The target is a sensor histidine kinase from Flavobacteriales, possibly just one domain of it.

Target sequence: GAETQINPHFIFNSLNNIYSLVYQKSENALPAIEELSRLLRYSTKDLGEERIALEKEIGYIESLMALEKLRIKNPELLVMEKKILHPNLSISPMIIVPFVENAFKHGDFRNKGFDMRISDEDKVLHFYLLNSKKEKMKDPVSGIGIDNVRKRLEILYPQKYTLNIKDSEKEFVVDLKINLRDENH

Starting minibinder: MRVRIRRITREEAEERIERGDIQRSAEAERGRRVVRLFHLRDDDGEISPLIMMDDGPDEPPEVFEVSDDD

Predicted starting complex, target first:
Amino acid sequence: GAETQINPHFIFNSLNNIYSLVYQKSENALPAIEELSRLLRYSTKDLGEERIALEKEIGYIESLMALEKLRIKNPELLVMEKKILHPNLSISPMIIVPFVENAFKHGDFRNKGFDMRISDEDKVLHFYLLNSKKEKMKDPVSGIGIDNVRKRLEILYPQKYTLNIKDSEKEFVVDLKINLRDENH
Amino acid sequence: MRVRIRRITREEAEERIERGDIQRSAEAERGRRVVRLFHLRDDDGEISPLIMMDDGPDEPPEVFEVSDDD
């Protein structure tokens, strides 16, 4: 069958949370399962494609957000704004998702959160993510690292992207722009 | 640590459930959709999640297996 790699901590944490929701007969159980279903379909189908519609990459991010919000104490700290005018633009999968997964893994969501903005004005994808940092990381392993995404951007979108990363003491900021004008799905 | 997600058939899933050691399971339903979640202990003693999504008799179920990718 189709085999893919995804952040193991997120999947297992999401499954454990869903078990709890089912035992509690929570109204959130079935919505959570629907979001998990979207993640599983992306992982086993869309991730194997060379290109996918922009709306699919964003839909995966929205499912990650929805599941994470069910797990944390202050879900309102996870802010996402989107303005998508061209949902059928073609994009390589896992171009923006790894930045979101990195933020969930390393962000401080106890009293701080993150602010994500995604737009595609003039067919230029603009992805902005600011998250508060935890103290020093202990686990160096991740599914797809930021360095891998940087390499893929250079291979897949040479001269069509800018990526600025600001790594300060308290905050991590990603500002990515990709020109998708000639990419239709 | 990496995780592999595979689509498997209903028949494969049923065989694993029958021979496996079920550590945990849960089921939820809404209309025609039934979702079953299993934590199965395999021969190595590892816990492998299995997710079955059944949308009724008119469509084959989607079954996903999650395992470590060594």
């Amino acid at each position: 069958g189709a085999e893919t790699q995804i952040n193991p901590h997120f999947i297992f944490n999401s499954l454990n949370n869903i078990y709890s929701l089912v035992y509690q007969k929570s109204e959130n159980a079935l919505p959570a399962i629907e979001e998990l279903s979207r993640l599983l379909r992306y992982s086993t189908k869309d991730l194997g494609e060379e290109r996918i519609a922009l709306e699919k990459e964003i839909g995966y991010i929205e499912s990650l957000m929805a599941l994470e919000k069910l797990r944390i104490k202050n879900p309102e700290l996870l802010v996402m704004e989107k303005k998508i005018l061209h949902p059928n633009l073609s994009i390589s999968p896992m171009i923006i998702v790894p930045f979101v997964e990195n933020a969930f893994k390393h962000g401080d969501f106890r009293n701080k959160g993150f602010d994500m903005r995604i737009s595609d004005e003039d067919k230029v994808l603009h992805f902005y993510l600011l998250n508060s940092k935890k103290e020093k990381m202990k686990d160096p392993v991740s599914g797809i690292g930021i360095d891998n995404v940087r390499k893929r951007l250079e291979i897949l979108y040479p001269q069509k992207y800018t990526l600025n990363i600001k790594d300060s003491e308290k905050e991590f900021v990603v500002d990515l722009k990709i020109n998708l004008r000639d990419e239709n799905h | 640590m990496r995780v592999r997600i595979r689509r498997i058939t209903r028949e494969e899933a049923e065989e694993r459930i029958e021979r496996g050691d079920i550590q945990r399971s849960a089921e939820a339903e809404r209309g025609r959709r039934v979702v079953r979640l299993f934590h199965l202990r395999d021969d190595d003693g590892e816990i492998s999640p299995l997710i079955m999504m059944d949308d009724g008799p008119d469509e084959p179920p989607e079954v996903f297996e999650v395992s470590d990718d060594d």

All structures and binding effects described here are computed rather than measured.

## Variant 1: R33V/H39K

R33V/H39K ranks lower than the starting design. In the original binder, R33 forms a salt bridge with target E34, while H39 lies against target Y19 and shares a backbone hydrogen bond with it. Valine cannot pair with a charge, and lysine lacks histidine's flat ring. The variant has no reliable modelled pose, and either swap could be responsible.

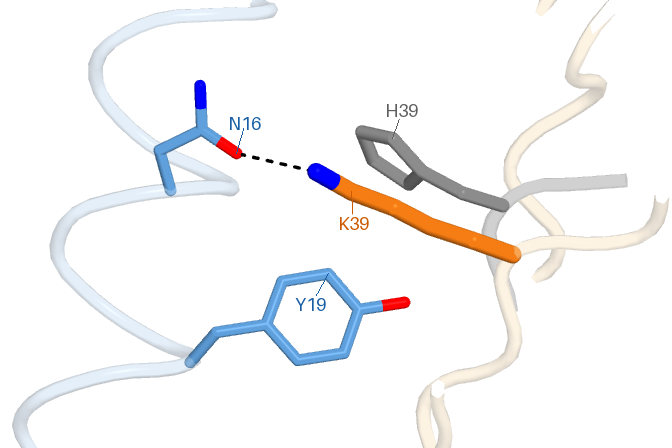
H39K near target N16 and Y19, with the old side chain in gray, the new one in orange and target residues in blue. Dashes in these pictures mark polar contacts in a single prediction; the discussion ignores those that don't recur across predictions.

## Variant 2: A28L

A28L is predicted to strengthen binding and becomes the best design so far. On the binder's second strand, the small alanine touches target V22, whereas leucine reaches target A29 and L30. The longer nonpolar side chain probably covers this hydrophobic patch better, outweighing contacts lost near the binder's N-terminus.

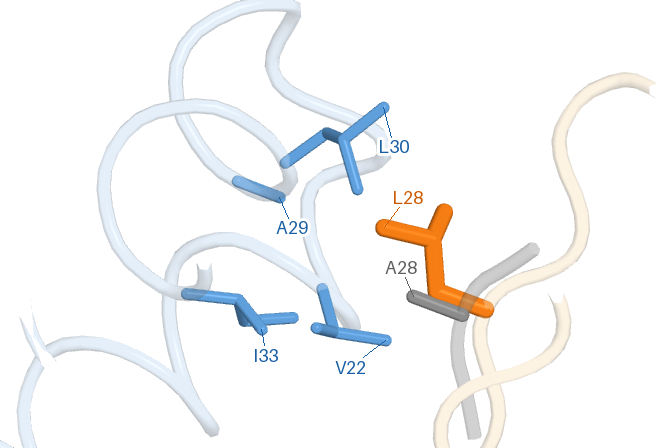
A28L with target V22, A29, L30 and I33.

## Variant 3: R30G/E62D

R30G/E62D gives a predicted loss against the best design so far. Binder R30 rests on target L30, which glycine only grazes. The shorter D62 keeps the salt bridge to target R41, but binder H39 loses its backbone hydrogen bond to target Y19. Reduced packing is a plausible cause, though aspartate may also contribute.

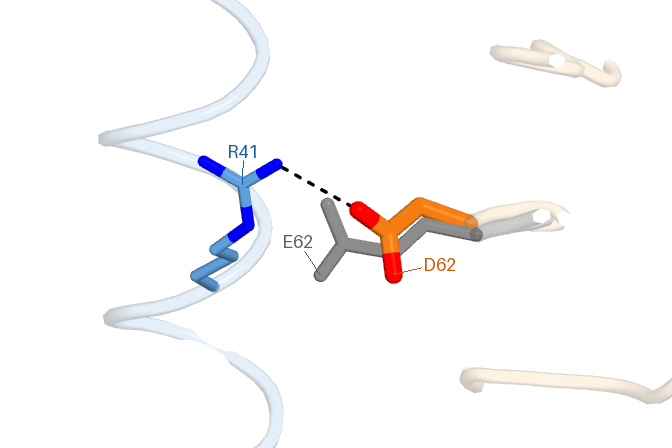
E62D beside target R41.

## Variant 4: E62Q/D70N

E62Q/D70N ranks far lower, and its placement on the target is uncertain. Glutamine is about the size of glutamate but lacks the charge that pairs with target R41. Binder D70, at the C-terminus, has no lasting target contact, so position 62 is the likelier culprit.

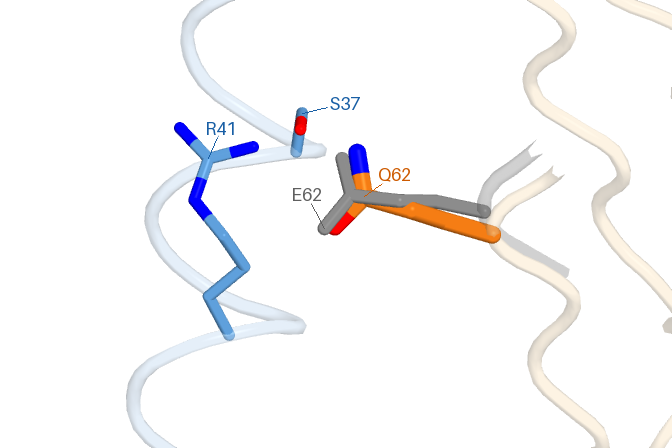
E62Q with target S37 and R41.

## Variant 5: E27Q/E62K

With E27Q/E62K, binding is predicted to weaken greatly. Binder E27 only brushes target V22, while the swap at 62 replaces the acidic partner of target R41 with a positive charge. No dependable pose emerges. Both variants that remove this acid fare worse than the one with aspartate, suggesting that the charge matters.

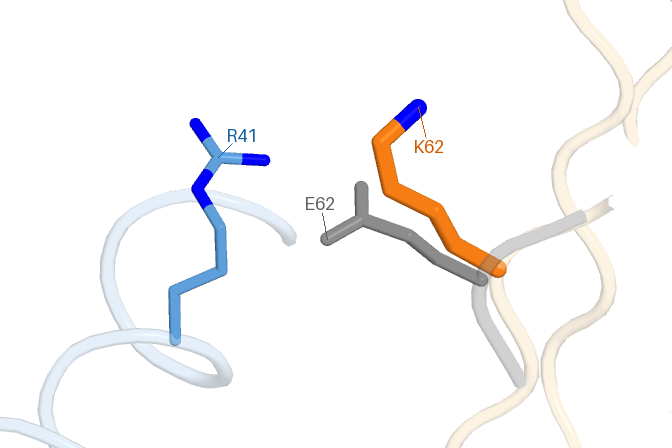
E62K beside target R41.

## Variant 6: R6K/F64L

R6K/F64L brings a large predicted loss. Binder R6 hardly meets target T44, and lysine preserves its charge. F64, on the fifth strand, lies across target L40, R41 and T44. Leucine may be too small to replace that broad ring, although the swaps are not separated and the new pose is unreliable.

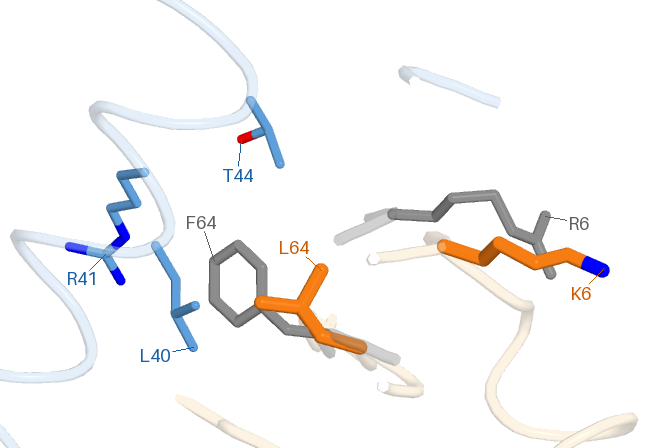
F64L and R6K with target L40, R41 and T44.

## Variant 7: M1W/R7W

M1W/R7W ranks lower than the best design so far. Binder W1 sits on target P8, as methionine does. W7 removes a positive charge near target R41, packs against R41 and T44, and hydrogen-bonds to T44. New backbone hydrogen bonds also appear, but binder I51 loses target L40 and binder F64 loses T44. The added bulk may disturb neighbouring packing.

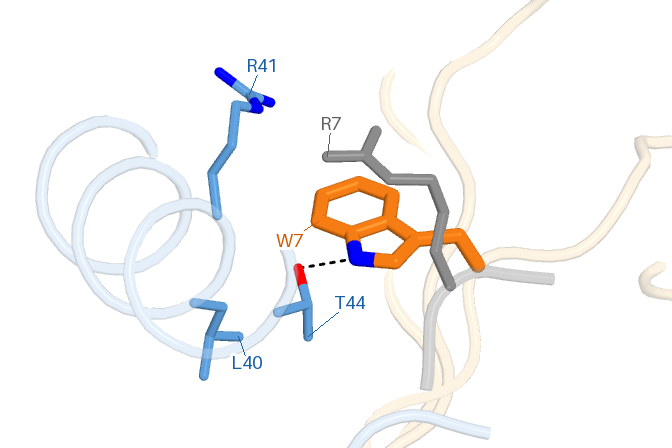
R7W with target L40, R41 and T44.

## Variant 8: A26D/H39N

A26D/H39N is predicted to weaken binding. Binder A26 touches target Y19 and V22, while aspartate keeps only V22 and brings a charge to a largely nonpolar spot. N39 still packs against and hydrogen-bonds to Y19, but binder L37 and F38 lose their backbone hydrogen bonds to it. Contacts gained elsewhere apparently do not make up for the looser hold on this tyrosine.

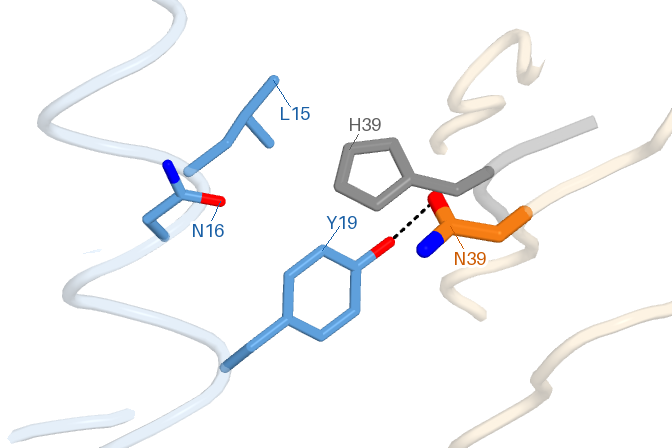
H39N with target L15, N16 and Y19.

## Variant 9: R33A/H39K

The R33A/H39K variant ranks lower, with no trustworthy pose. As in variant 1, it removes the arginine that pairs with target E34 and the histidine ring that lies on target Y19. Because both variants change both positions, the two effects cannot be told apart.

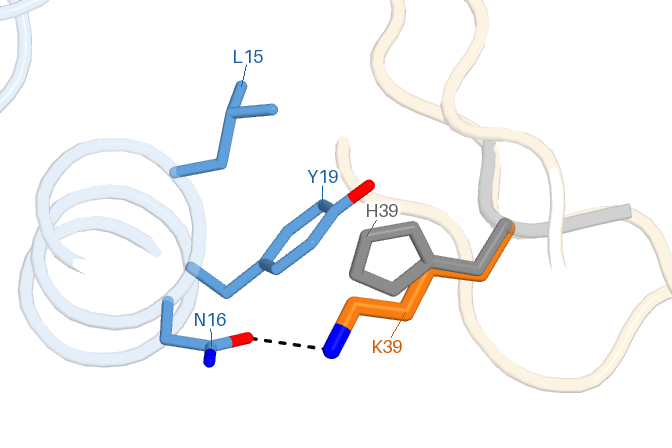
H39K with target L15, N16 and Y19.

## Variant 10: L37A/D68N

A predicted loss follows L37A/D68N. Binder A37 still touches target Y19 but lacks leucine's backbone hydrogen bond to it, and binder I51 loses target L15. Position 68 makes no persistent contact in either form. The larger side chain at 37 may help seat the third strand against the target helix.

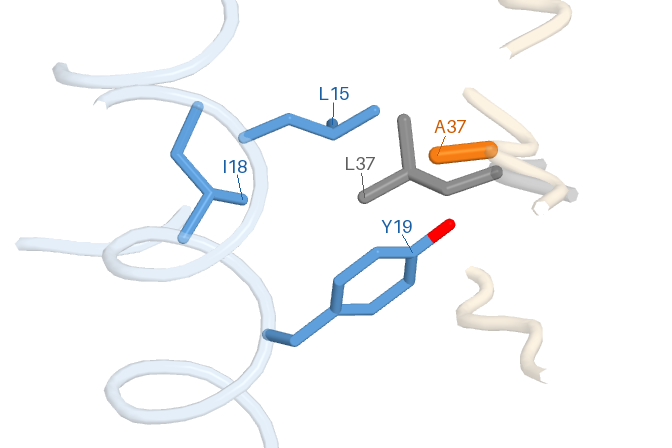
L37A with target L15, I18 and Y19.

## Variant 11: P49L/M53V

P49L/M53V ranks far lower. Both swaps lie on the binder's fourth strand, where P49 contacts target F12 and L15 and M53 contacts target S37. Leucine might crowd its site, or valine might lack methionine's reach, but without a credible pose the cause stays open.

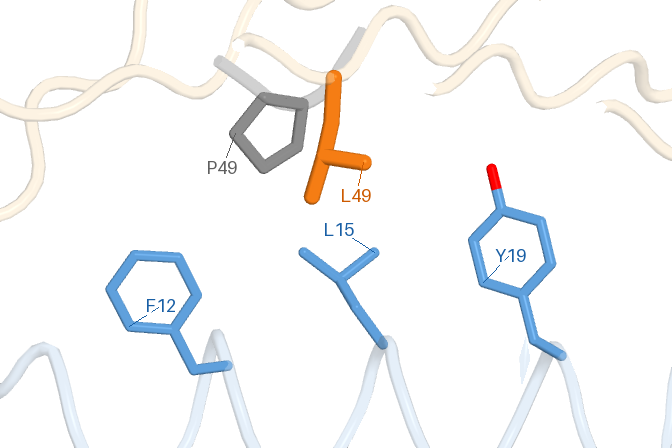
P49L with target F12, L15 and Y19.

## Variant 12: R7T/V66I

R7T/V66I yields a large predicted gain, and both swaps are carried forward. Binder T7 keeps the contact with target T44 while removing a positive charge near target R41. Tryptophan also removes that charge in variant 7, but threonine adds no bulk. Binder V66 skims target I11 and F12, and isoleucine extends this light contact to L15 and L40. Less repulsion and fuller hydrophobic coverage could both help, though neither swap is tested alone.

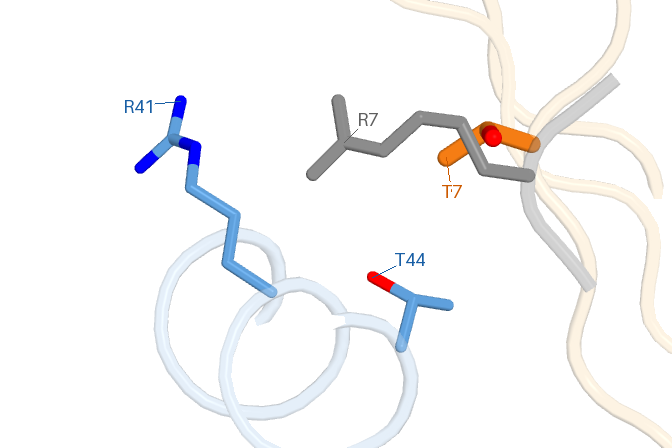
R7T with target R41 and T44.

## Variant 13: I5L/L37V

I5L/L37V is predicted to weaken binding sharply relative to the new best design so far. Binder I5 nestles against target L40, S43 and T44, and binder L37 against target Y19. Both swaps stay nonpolar, yet the pose becomes uncertain. Side-chain branching and length may therefore matter at one or both sites.

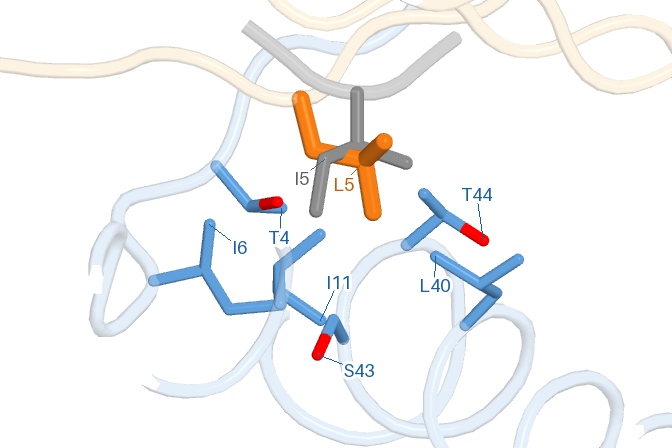
I5L among target T4, I6, I11, L40, S43 and T44.

## Variant 14: S25A/I47N

S25A/I47N ranks far lower. Binder position 25 grazes target Y19 before and after, while the swap at 47 removes a faint contact with target F12. Backbone hydrogen bonds also vanish between binder V3 and target Q5, and between binder L37 and Y19. The small changes at the swapped sites do not explain so large a drop.

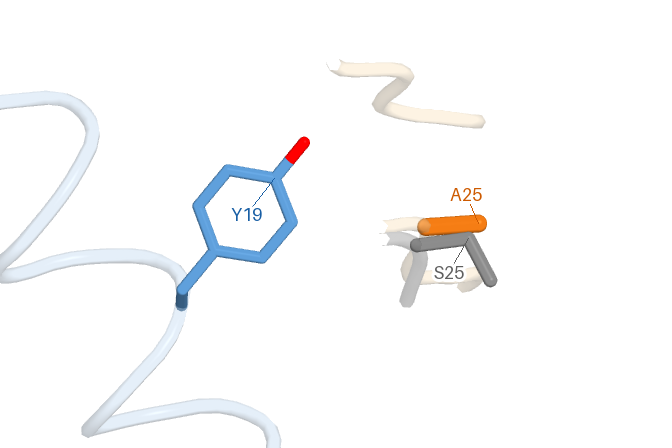
S25A beside target Y19.

## Variant 15: P49N/D58G

P49N/D58G ranks higher, and both swaps are kept. Binder N49 retains target L15 but gives up F12, and loop position 58 stays clear of the target. Binder V3, I51 and I66 gain packing on target F12, L36 and L40, respectively, while binder L37 and H39 lose some contacts, chiefly with Y19. The binder may settle differently against the helices, but neither swap can be credited alone.

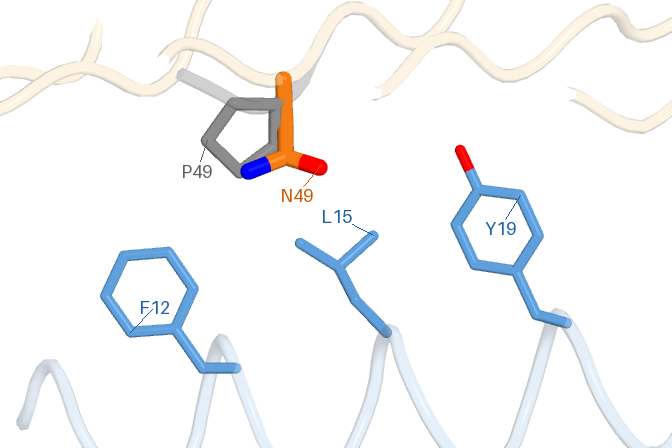
P49N with target F12, L15 and Y19.

## What the target wants

The best design overall carries R7T/A28L/P49N/D58G/V66I. It ranks far higher than the start and has a confidently predicted interface.

Final sequence: MRVRIRTITREEAEERIERGDIQRSAELERGRRVVRLFHLRDDDGEISNLIMMDDGPGEPPEVFEISDDD

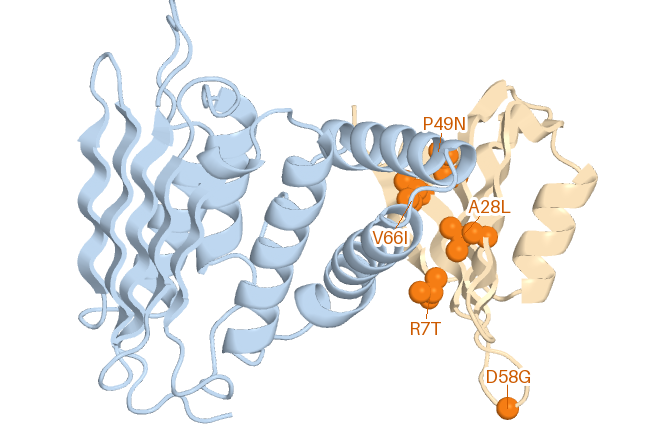
The whole final complex, with the target in pale blue, the binder in pale orange and side chains that differ from the start as orange spheres.

The predictions favor a binder sheet that covers the target's helices with well-fitted nonpolar side chains. Binder L28, the only swap tested alone, covers target V22, A29, L30 and I33. Binder I5 and the aromatic F64 meet target L40 and T44, I66 meets I11, F12 and L40, and M53 meets I33 and S37. Around target Y19, the favored designs keep a small A26, L37 and H39, with backbone hydrogen bonds from the third strand.

Near target R41, the predictions favor an acid at binder position 62 and a small, neutral residue at 7. Binder R33 supplies a positive partner for target E34, and asparagine suits position 49 at least when paired with G58.

Since most evidence comes from paired swaps, the cautions are tentative: avoid a neutral or positive residue at binder position 62, added bulk at 1 and 7, a charge at 26 or 39, and smaller side chains at 30, 37, 53 or 64. Even swaps between similar nonpolar residues can come with large predicted losses.